# Designing a minibinder for a Plantactinospora I36 protein

The target is a peptidase inhibitor family I36 protein from Plantactinospora.

Target sequence: MRVRTATTLGAMLVAAVTSTALATSTAYAGPPDGAAGPHCAYNADSAELACAGTPEQAREDVGSRSGYLVAQLWKDADYRGATLRYYRSRACTASLTDREIPVPVVPKGWNDRLSSVRTDLSIPGTRCSVRIYRHGRFTGASFTINHYTPNLGGFGWNDVASSWYIS

Starting binder: MKIPIVQVLQDDDGVTAVVYKDIPKEKVKDIPKEGLFILKSEKQAIKIVKALNKQLEKDPNYDKLVKIAEELLK

Folding the sequences together gives this model.
Amino acid sequence: MRVRTATTLGAMLVAAVTSTALATSTAYAGPPDGAAGPHCAYNADSAELACAGTPEQAREDVGSRSGYLVAQLWKDADYRGATLRYYRSRACTASLTDREIPVPVVPKGWNDRLSSVRTDLSIPGTRCSVRIYRHGRFTGASFTINHYTPNLGGFGWNDVASSWYIS
Amino acid sequence: MKIPIVQVLQDDDGVTAVVYKDIPKEKVKDIPKEGLFILKSEKQAIKIVKALNKQLEKDPNYDKLVKIAEELLK
């Protein structure tokens, strides 16, 4: 098992590198929200999250110089309040279950805070959907938005989502 | 054009309500027909989806959700 076992241990080290990349930039341990500002950006290709005083700074901080803004989420209705922009190098597919960006644990400060959603803010013709869940890790009741709503409260979902994915 | 579409969907991720907005007419045919409701207005969509989401909290049952949507459309 010399070669394959070492490869398996190396694969675990590669997985550890993958875990390190996820851990260094994932939403699980983001910076203090109050010091960082009301604009957050998530780079799905690097799994980096950053918050800043402007959208441009937040995007720069996660290294998303090109790509698609595939979803924007707001803490208040009518696309107002603190906001989170999801960036990805590829546009979404039309599938409602291709989890292009899975968010099993929402960013710090976002649990039970989501009030409005938009997708497909960059390129016409390919629009994303968002499935939101009452509980973490995609459990509990869910509701699917394809492509936007200014008011989750109208549908009975204001300030109750704890996980979501973007498809 | 601004025809709201609502769907009761059961998939590998469970039972959900879906609200579709601004779907091009030529792409509506690509949506599976099961549980699909083409509505008259945004107000109707809000009414139906709110009722579906209330039932999903109580009992996520596909047939019950479809019946609720059918009754509200009568």
């Amino acid at each position: 098992m010399r070669v394959r076992t070492a490869t398996t241990l190396g694969a675990m080290l590669v997985a550890a590198v993958t875990s390190t990349a996820l851990a260094t930039s994932t939403a699980y341990a983001g910076p203090p929200d109050g010091a960082a500002g009301p604009h957050c950006a998530y780079n799905a290709d690097s799994a980096e999250l950053a918050c800043a005083g402007t959208p441009e700074q937040a995007r720069e901080d996660v290294g998303s110089r090109s790509g698609y803004l595939v979803a924007q989420l707001w803490k208040d209705a009518d696309y107002r309040g603190a906001t989170l922009r999801y960036y990805r190098s590829r546009a979404c597919t039309a599938s409602l279950t291709d989890r292009e960006i899975p968010v099993p644990v929402v960013p710090k400060g976002w649990n039970d805070r989501l009030s409005s959603v938009r997708t497909d803010l960059s390129i016409p013709g390919t629009r994303c959907s968002v499935r939101i869940y009452r509980h973490g890790r995609f459990t509990g009741a869910s509701f699917t938005i394809n492509h936007y709503t200014p008011n989750l409260g109208g549908f009975g979902w204001n300030d109750v989502a704890s996980s979501w994915y973007i498809s | 054009m601004k025809i709201p579409i609502v769907q009761v969907l059961q998939d590998d991720d469970g039972v959900t309500a879906v609200v579709y907005k601004d779907i091009p007419k030529e792409k509506v045919k690509d949506i599976p027909k099961e549980g699909l409701f083409i509505l008259k207005s945004e107000k109707q969509a809000i009414k139906i989806v709110k009722a579906l989401n209330k039932q999903l909290e109580k009992d996520p049952n596909y047939d019950k959700l479809v019946k609720i949507a059918e009754e509200l459309l009568k």

All structures and outcomes here are computed, and none has been confirmed by experiment.

## Strand 2 and helix 2

Problem: On binder strand 2, Y20 rests against target N146, while D22 forms a salt bridge with target R127 and hydrogen-bonds to Y148. Say we introduce Y20F and D22Y. Gain, loss, or no real change in predicted binding?

Solution: A large loss, with no reliable binding pose. Removing the charge facing R127 may contribute, though Y20F could also be responsible. The starting design remains the parent, which changes only when a mutant improves on it.

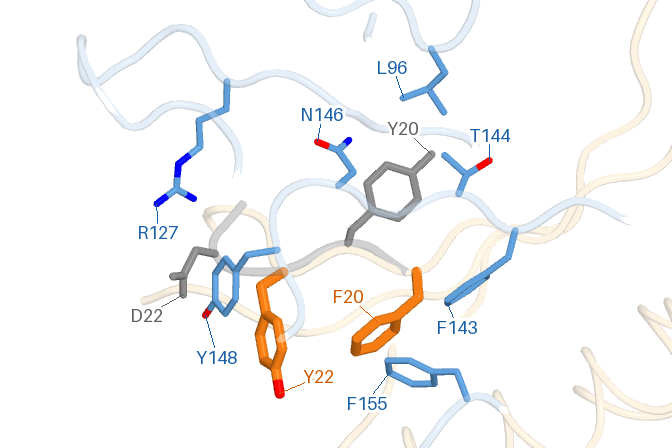
Y20F and D22Y overlaid on the parent's pose near target R127, N146 and Y148, with old side chains gray, new ones orange and target residues blue. Dashes in these pictures mark polar contacts in a single prediction; the description keeps to bonds found in a majority of the models.

Problem: Binder K21, on strand 2, pairs backbones with target N146 and touches Y148; E57, on helix 2, salt-bridges target R134. Is the K21V/E57R mutant predicted to improve on the parent?

Solution: No, they are roughly equal. V21 keeps those contacts and adds a backbone hydrogen bond to target H147. R57 faces a like charge but bonds to target G156's backbone, while binder T16 loses its bond to target T144. Gains and losses may cancel.

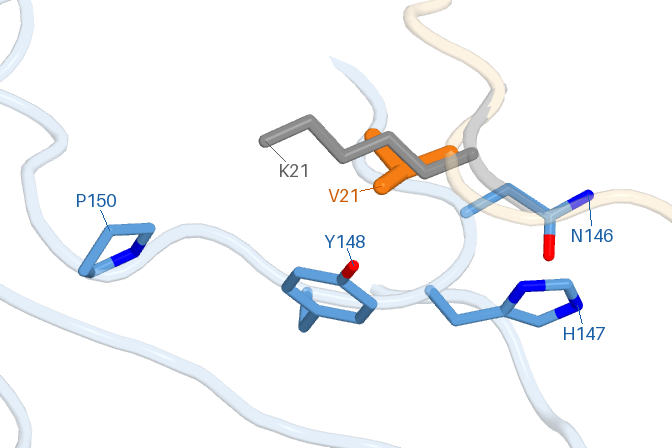
K21V beside target N146, H147 and Y148.

Problem: Binder V18, on strand 2, nestles against target L96 and T144; K50, on helix 2, grazes target G154 and F155. Do V18F and K50R affect modelled binding?

Solution: They seem to: it weakens sharply, leaving no dependable pose. A phenyl ring may be too bulky for valine's place, although its effect is not isolated.

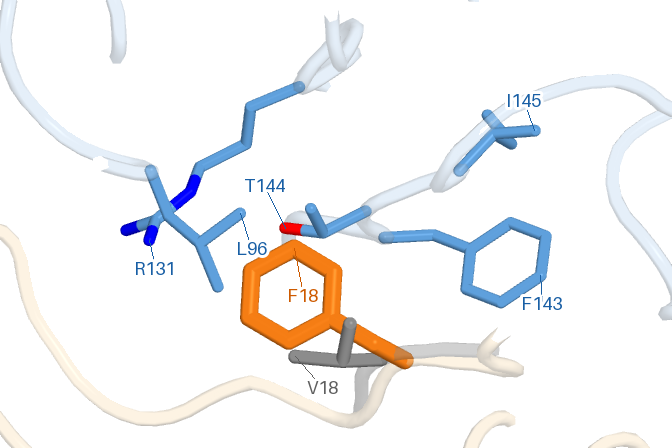
V18F overlaid on the parent's pose near target L96 and T144.

Problem: In binder helix 2, V49 lies against target F143 and F155, with K50 at the patch's edge. Is binding predicted to be tighter or looser after V49D and K50R?

Solution: Much looser, and the binder's placement becomes uncertain. Burying a charge against aromatic rings is probably costly, though K50R also appears in the previous loss.

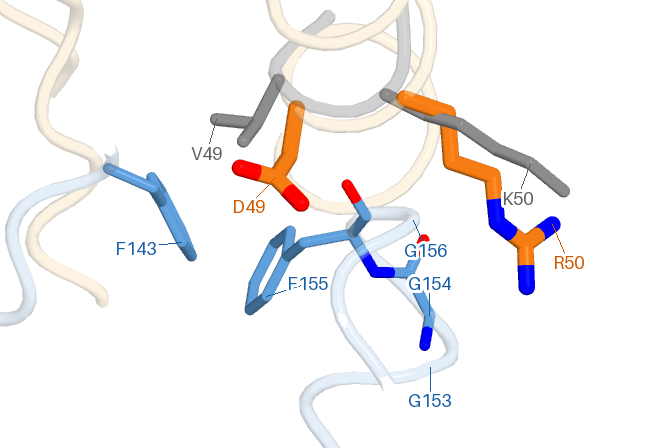
V49D and K50R overlaid on the parent's pose near target F143 and F155.

## The loop and the interface margins

Problem: Binder loop residue D11 touches target T97 and salt-bridges R131; A17, on strand 2, pairs backbones with target T144. Briefly, how do D11G and A17R change predicted binding?

Solution: They erode it severely, and no credible complex emerges. Glycine cannot make the salt bridge, and arginine may crowd the paired strands.

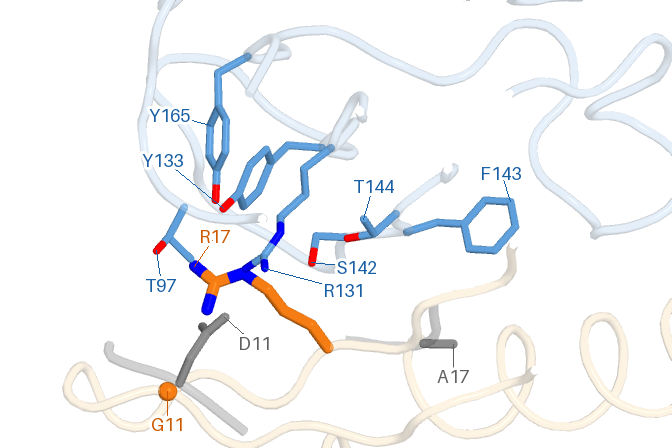
D11G and A17R overlaid on the parent's pose near target T97, R131 and T144.

Problem: On binder helix 2, E42 skims target F155 and E57 pairs with target R134. Suppose we make E42A and E57R. Is a gain, a loss or no change expected?

Solution: A loss. A42 has no lasting target contact, and R57 again sits by positive R134 while bonding to target G156's backbone. Since E57R with K21V is neutral, either E42A hurts here or K21V compensates there.

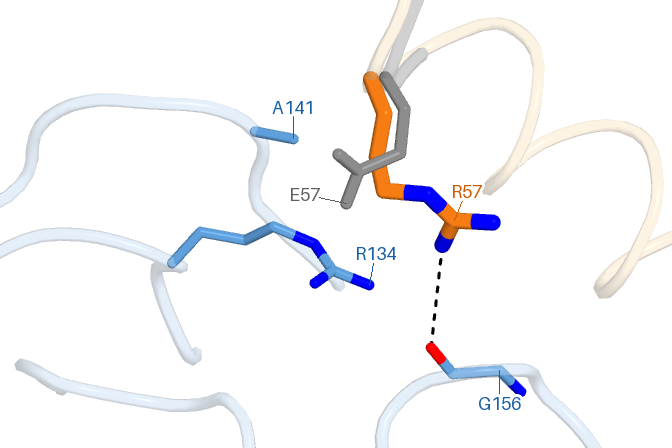
E57R beside target R134 and G156.

Problem: Binder D11 bridges from the loop to target R131, while L56, on helix 2, only brushes target A141 and S142. Is D11N/L56K a predicted improvement?

Solution: No, a big step backward, without a trustworthy pose. Asparagine keeps aspartate's size, suggesting that the charge matters, but L56K may share the blame.

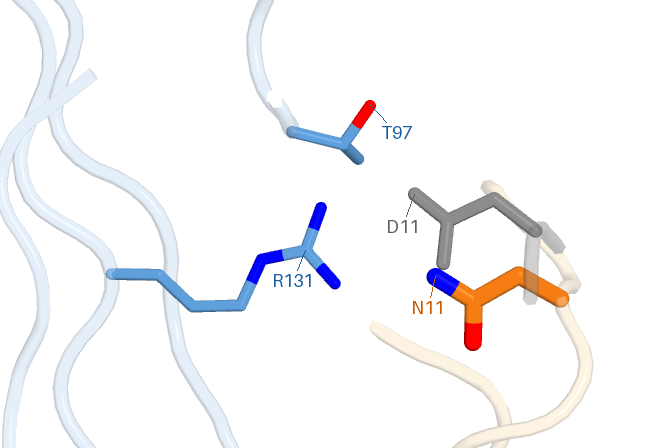
D11N overlaid on the parent's pose near target T97 and R131.

Problem: On binder strand 2, Y20 meets target N146, and D22 engages target R127 and Y148. Tell me whether Y20F with D22E affects computed binding.

Solution: It appears to: binding weakens greatly and the pose is unresolved. The charge is preserved, so either glutamate's extra length fits poorly or the tyrosine hydroxyl matters in a way the contacts do not reveal.

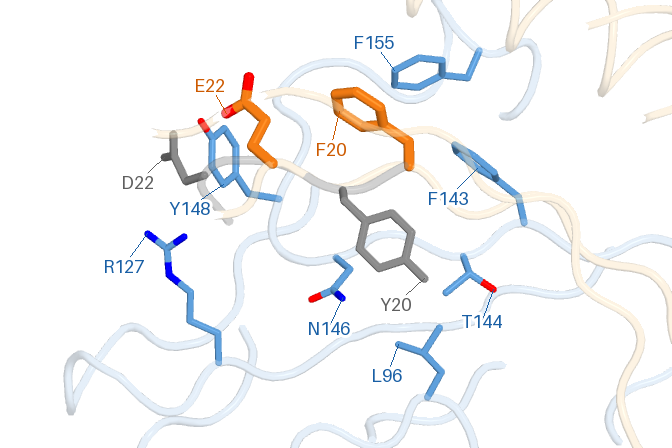
Y20F and D22E overlaid on the parent's pose near target R127, N146 and Y148.

## The aromatic patch and the paired strands

Problem: On binder helix 2, I46 presses against target F155, which E42 only just reaches. Tighter or looser predicted binding after E42R and I46Y?

Solution: Far looser, with no settled placement. Tyrosine may overfill the space beside F155, or the charge reversal may disturb the helix.

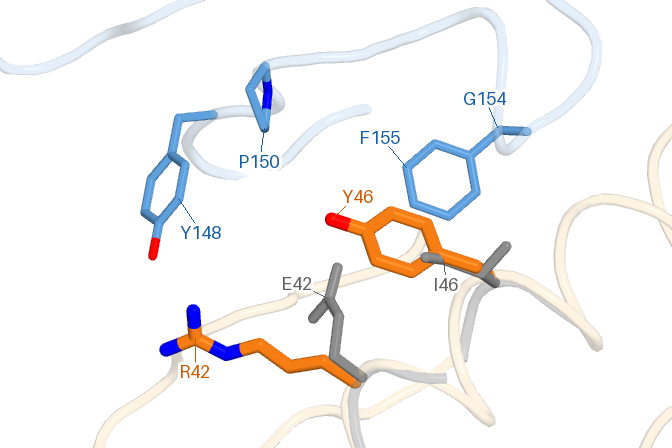
E42R and I46Y overlaid on the parent's pose near target G154 and F155.

Problem: On the same helix, A45 scarcely reaches target F155, while V49 contacts both F143 and F155. Say we introduce A45L and V49T. Gain, loss, or no real change in modelled binding?

Solution: A gain, and this mutant becomes the parent. L45 now sits against F155, as does binder V19, and the valine-sized T49 retains both rings. Fuller hydrophobic cover of F155 is the likely reason, though neither substitution is tested alone.

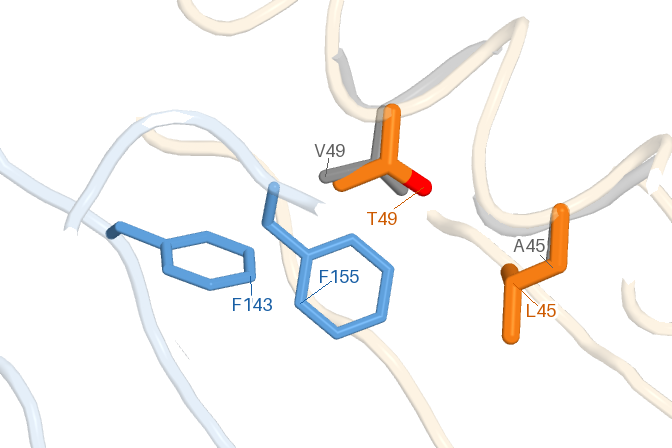
A45L and V49T beside target F143 and F155.

Problem: On binder strand 2, V18 touches target L96 and T144. V19 touches target F143, I145 and F155 and pairs backbones with T144 and N146. Is V18I/V19I predicted to beat the parent?

Solution: No, it is about level and is not kept. Both isoleucines preserve these contacts, suggesting room for slightly larger branched residues. Elsewhere, binder A17 loses contact with target F143, and binder D13 loses a backbone hydrogen bond to target R131.

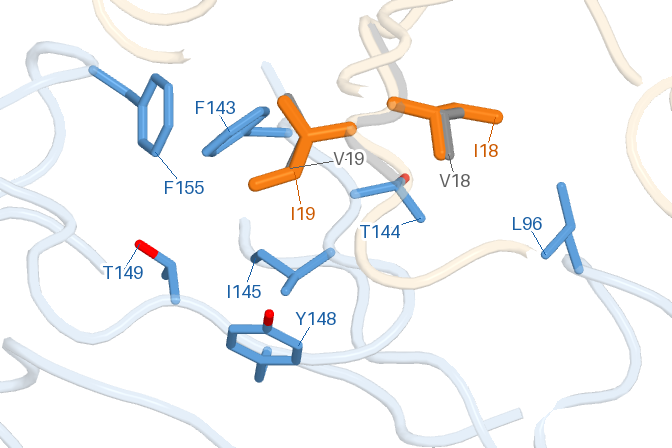
V18I and V19I beside target L96, F143, I145 and F155.

Problem: Binder strand residues A17 and K21 pair backbones with target T144 and N146 and lean on F143 and Y148, respectively. Do A17L and K21M affect predicted binding?

Solution: They seem to: it falls steeply, and no convincing pose remains. Since valine is tolerated at position 21, crowding by L17 is the likelier cause.

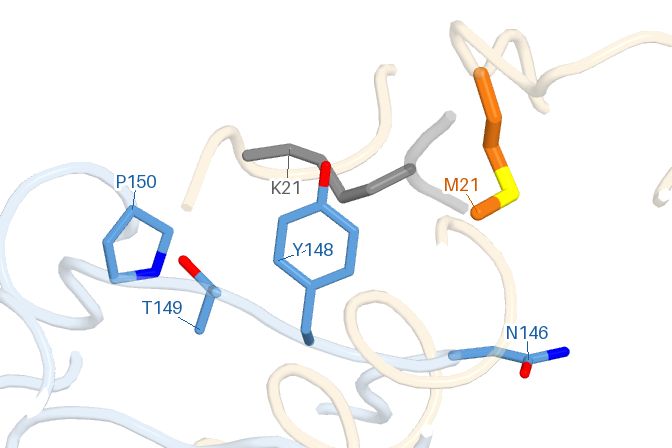
K21M overlaid on the parent's pose near target N146 and Y148.

Problem: Binder K2, on strand 1, grazes target Y148; I46, on helix 2, covers target G154 and F155. Should we expect tighter or looser binding after K2L and I46V?

Solution: Neither, really, so the parent stays. L2 makes no persistent target contact, and V46 reaches both of isoleucine's partners, so a smaller branched residue apparently suffices.

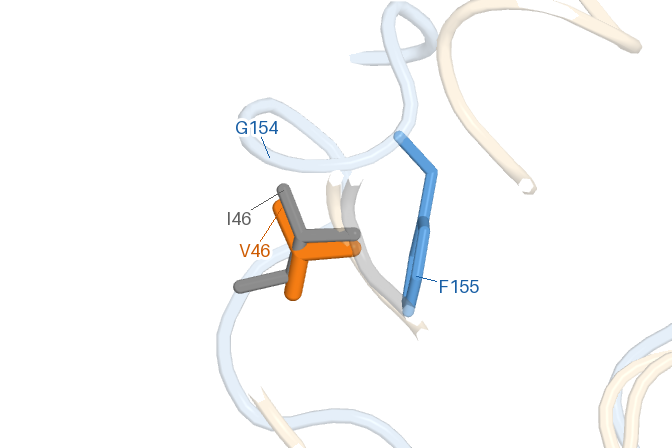
I46V beside target G154 and F155.

Problem: Binder V19, on strand 2, sits among target F143, I145 and F155. N53, on helix 2, touches target F143 and W157 and hydrogen-bonds to F155's backbone. How do V19A and N53T change computed binding?

Solution: They erode it heavily, leaving the pose in doubt. Alanine probably opens a hydrophobic cavity, and threonine may fall short of the hydrogen bond.

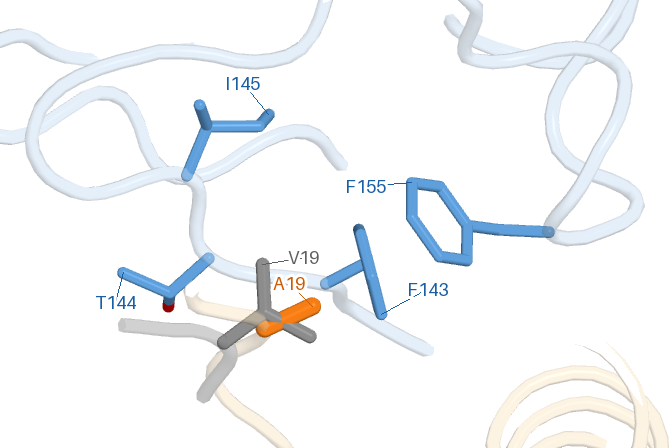
V19A beside target F143, I145 and F155.

Problem: Binder P4, on strand 1, has no stable target contact; K21, on strand 2, meets target N146 and Y148. With P4Q and K21Q, is the prediction a gain, a loss or no change?

Solution: A gain, and both substitutions enter the parent. Q21 trades lysine's contacts for packing and hydrogen bonding with target T149, which may explain the result. Q4 still makes no regular contact but could act through the binder's fold.

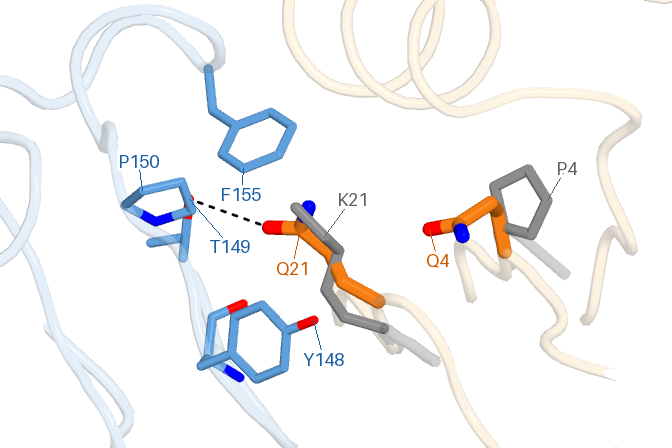
P4Q and K21Q with target Y148, T149 and P150.

Problem: Binder L9, on strand 1, brushes target L96 and R131; A17, on strand 2, touches target F143 and pairs with T144. Is L9M/A17F a predicted improvement?

Solution: No, a long step backward. M9 settles against L96, F17 keeps alanine's contacts, and binder D13 and N53 gain polar interactions. However, binder T16, V19 and T49 lose interactions with target T144, I145 and F143, respectively. The large ring may wedge the central interface apart.

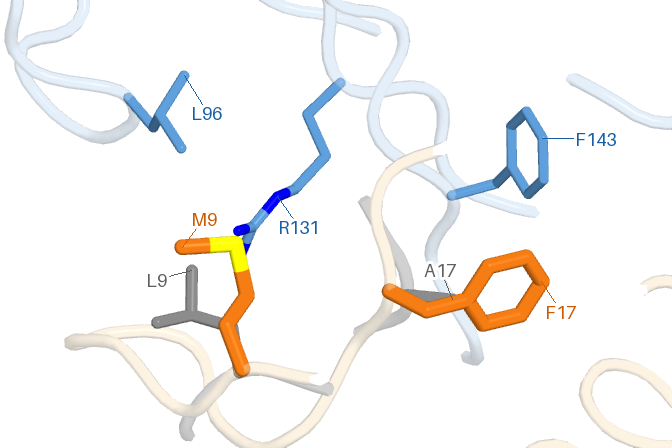
L9M and A17F beside target L96, R131 and F143.

## The whole interface

The best design carries P4Q, K21Q, A45L and V49T and is predicted to bind far better than the starting binder.

Its sequence: MKIQIVQVLQDDDGVTAVVYQDIPKEKVKDIPKEGLFILKSEKQLIKITKALNKQLEKDPNYDKLVKIAEELLK

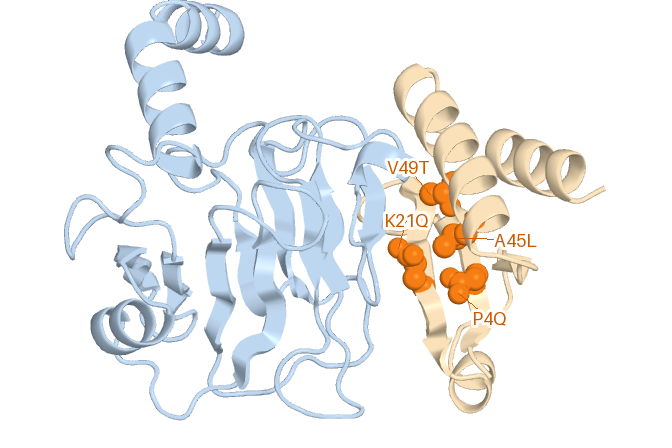
The final complex, with the target pale blue, the binder pale orange and side chains that differ from the start as orange spheres.

The predictions favor a binder strand that pairs backbones with target T144 and N146, beside a helix covering target F143 and F155. On the binder strand, they favor hydrogen-bonding T16, small A17, valine or isoleucine at 18 and 19, and Q21 reaching target T149, with Y20 and D22 retained. On the helix, they favor leucine at 45, compact branched residues at 46 and 49, and N53 bonding to the target backbone. Around the rim, acidic binder residues D11, D13 and E57 meet target R131, R99 and R134.

The disfavored mutants put bulk at binder position 17, aromatic rings at 18 or 46, or an acid at 49, or else shrink V19, neutralize D11, or replace Y20 and D22 together. Because every substitution comes with a partner, each single-position lesson remains an inference.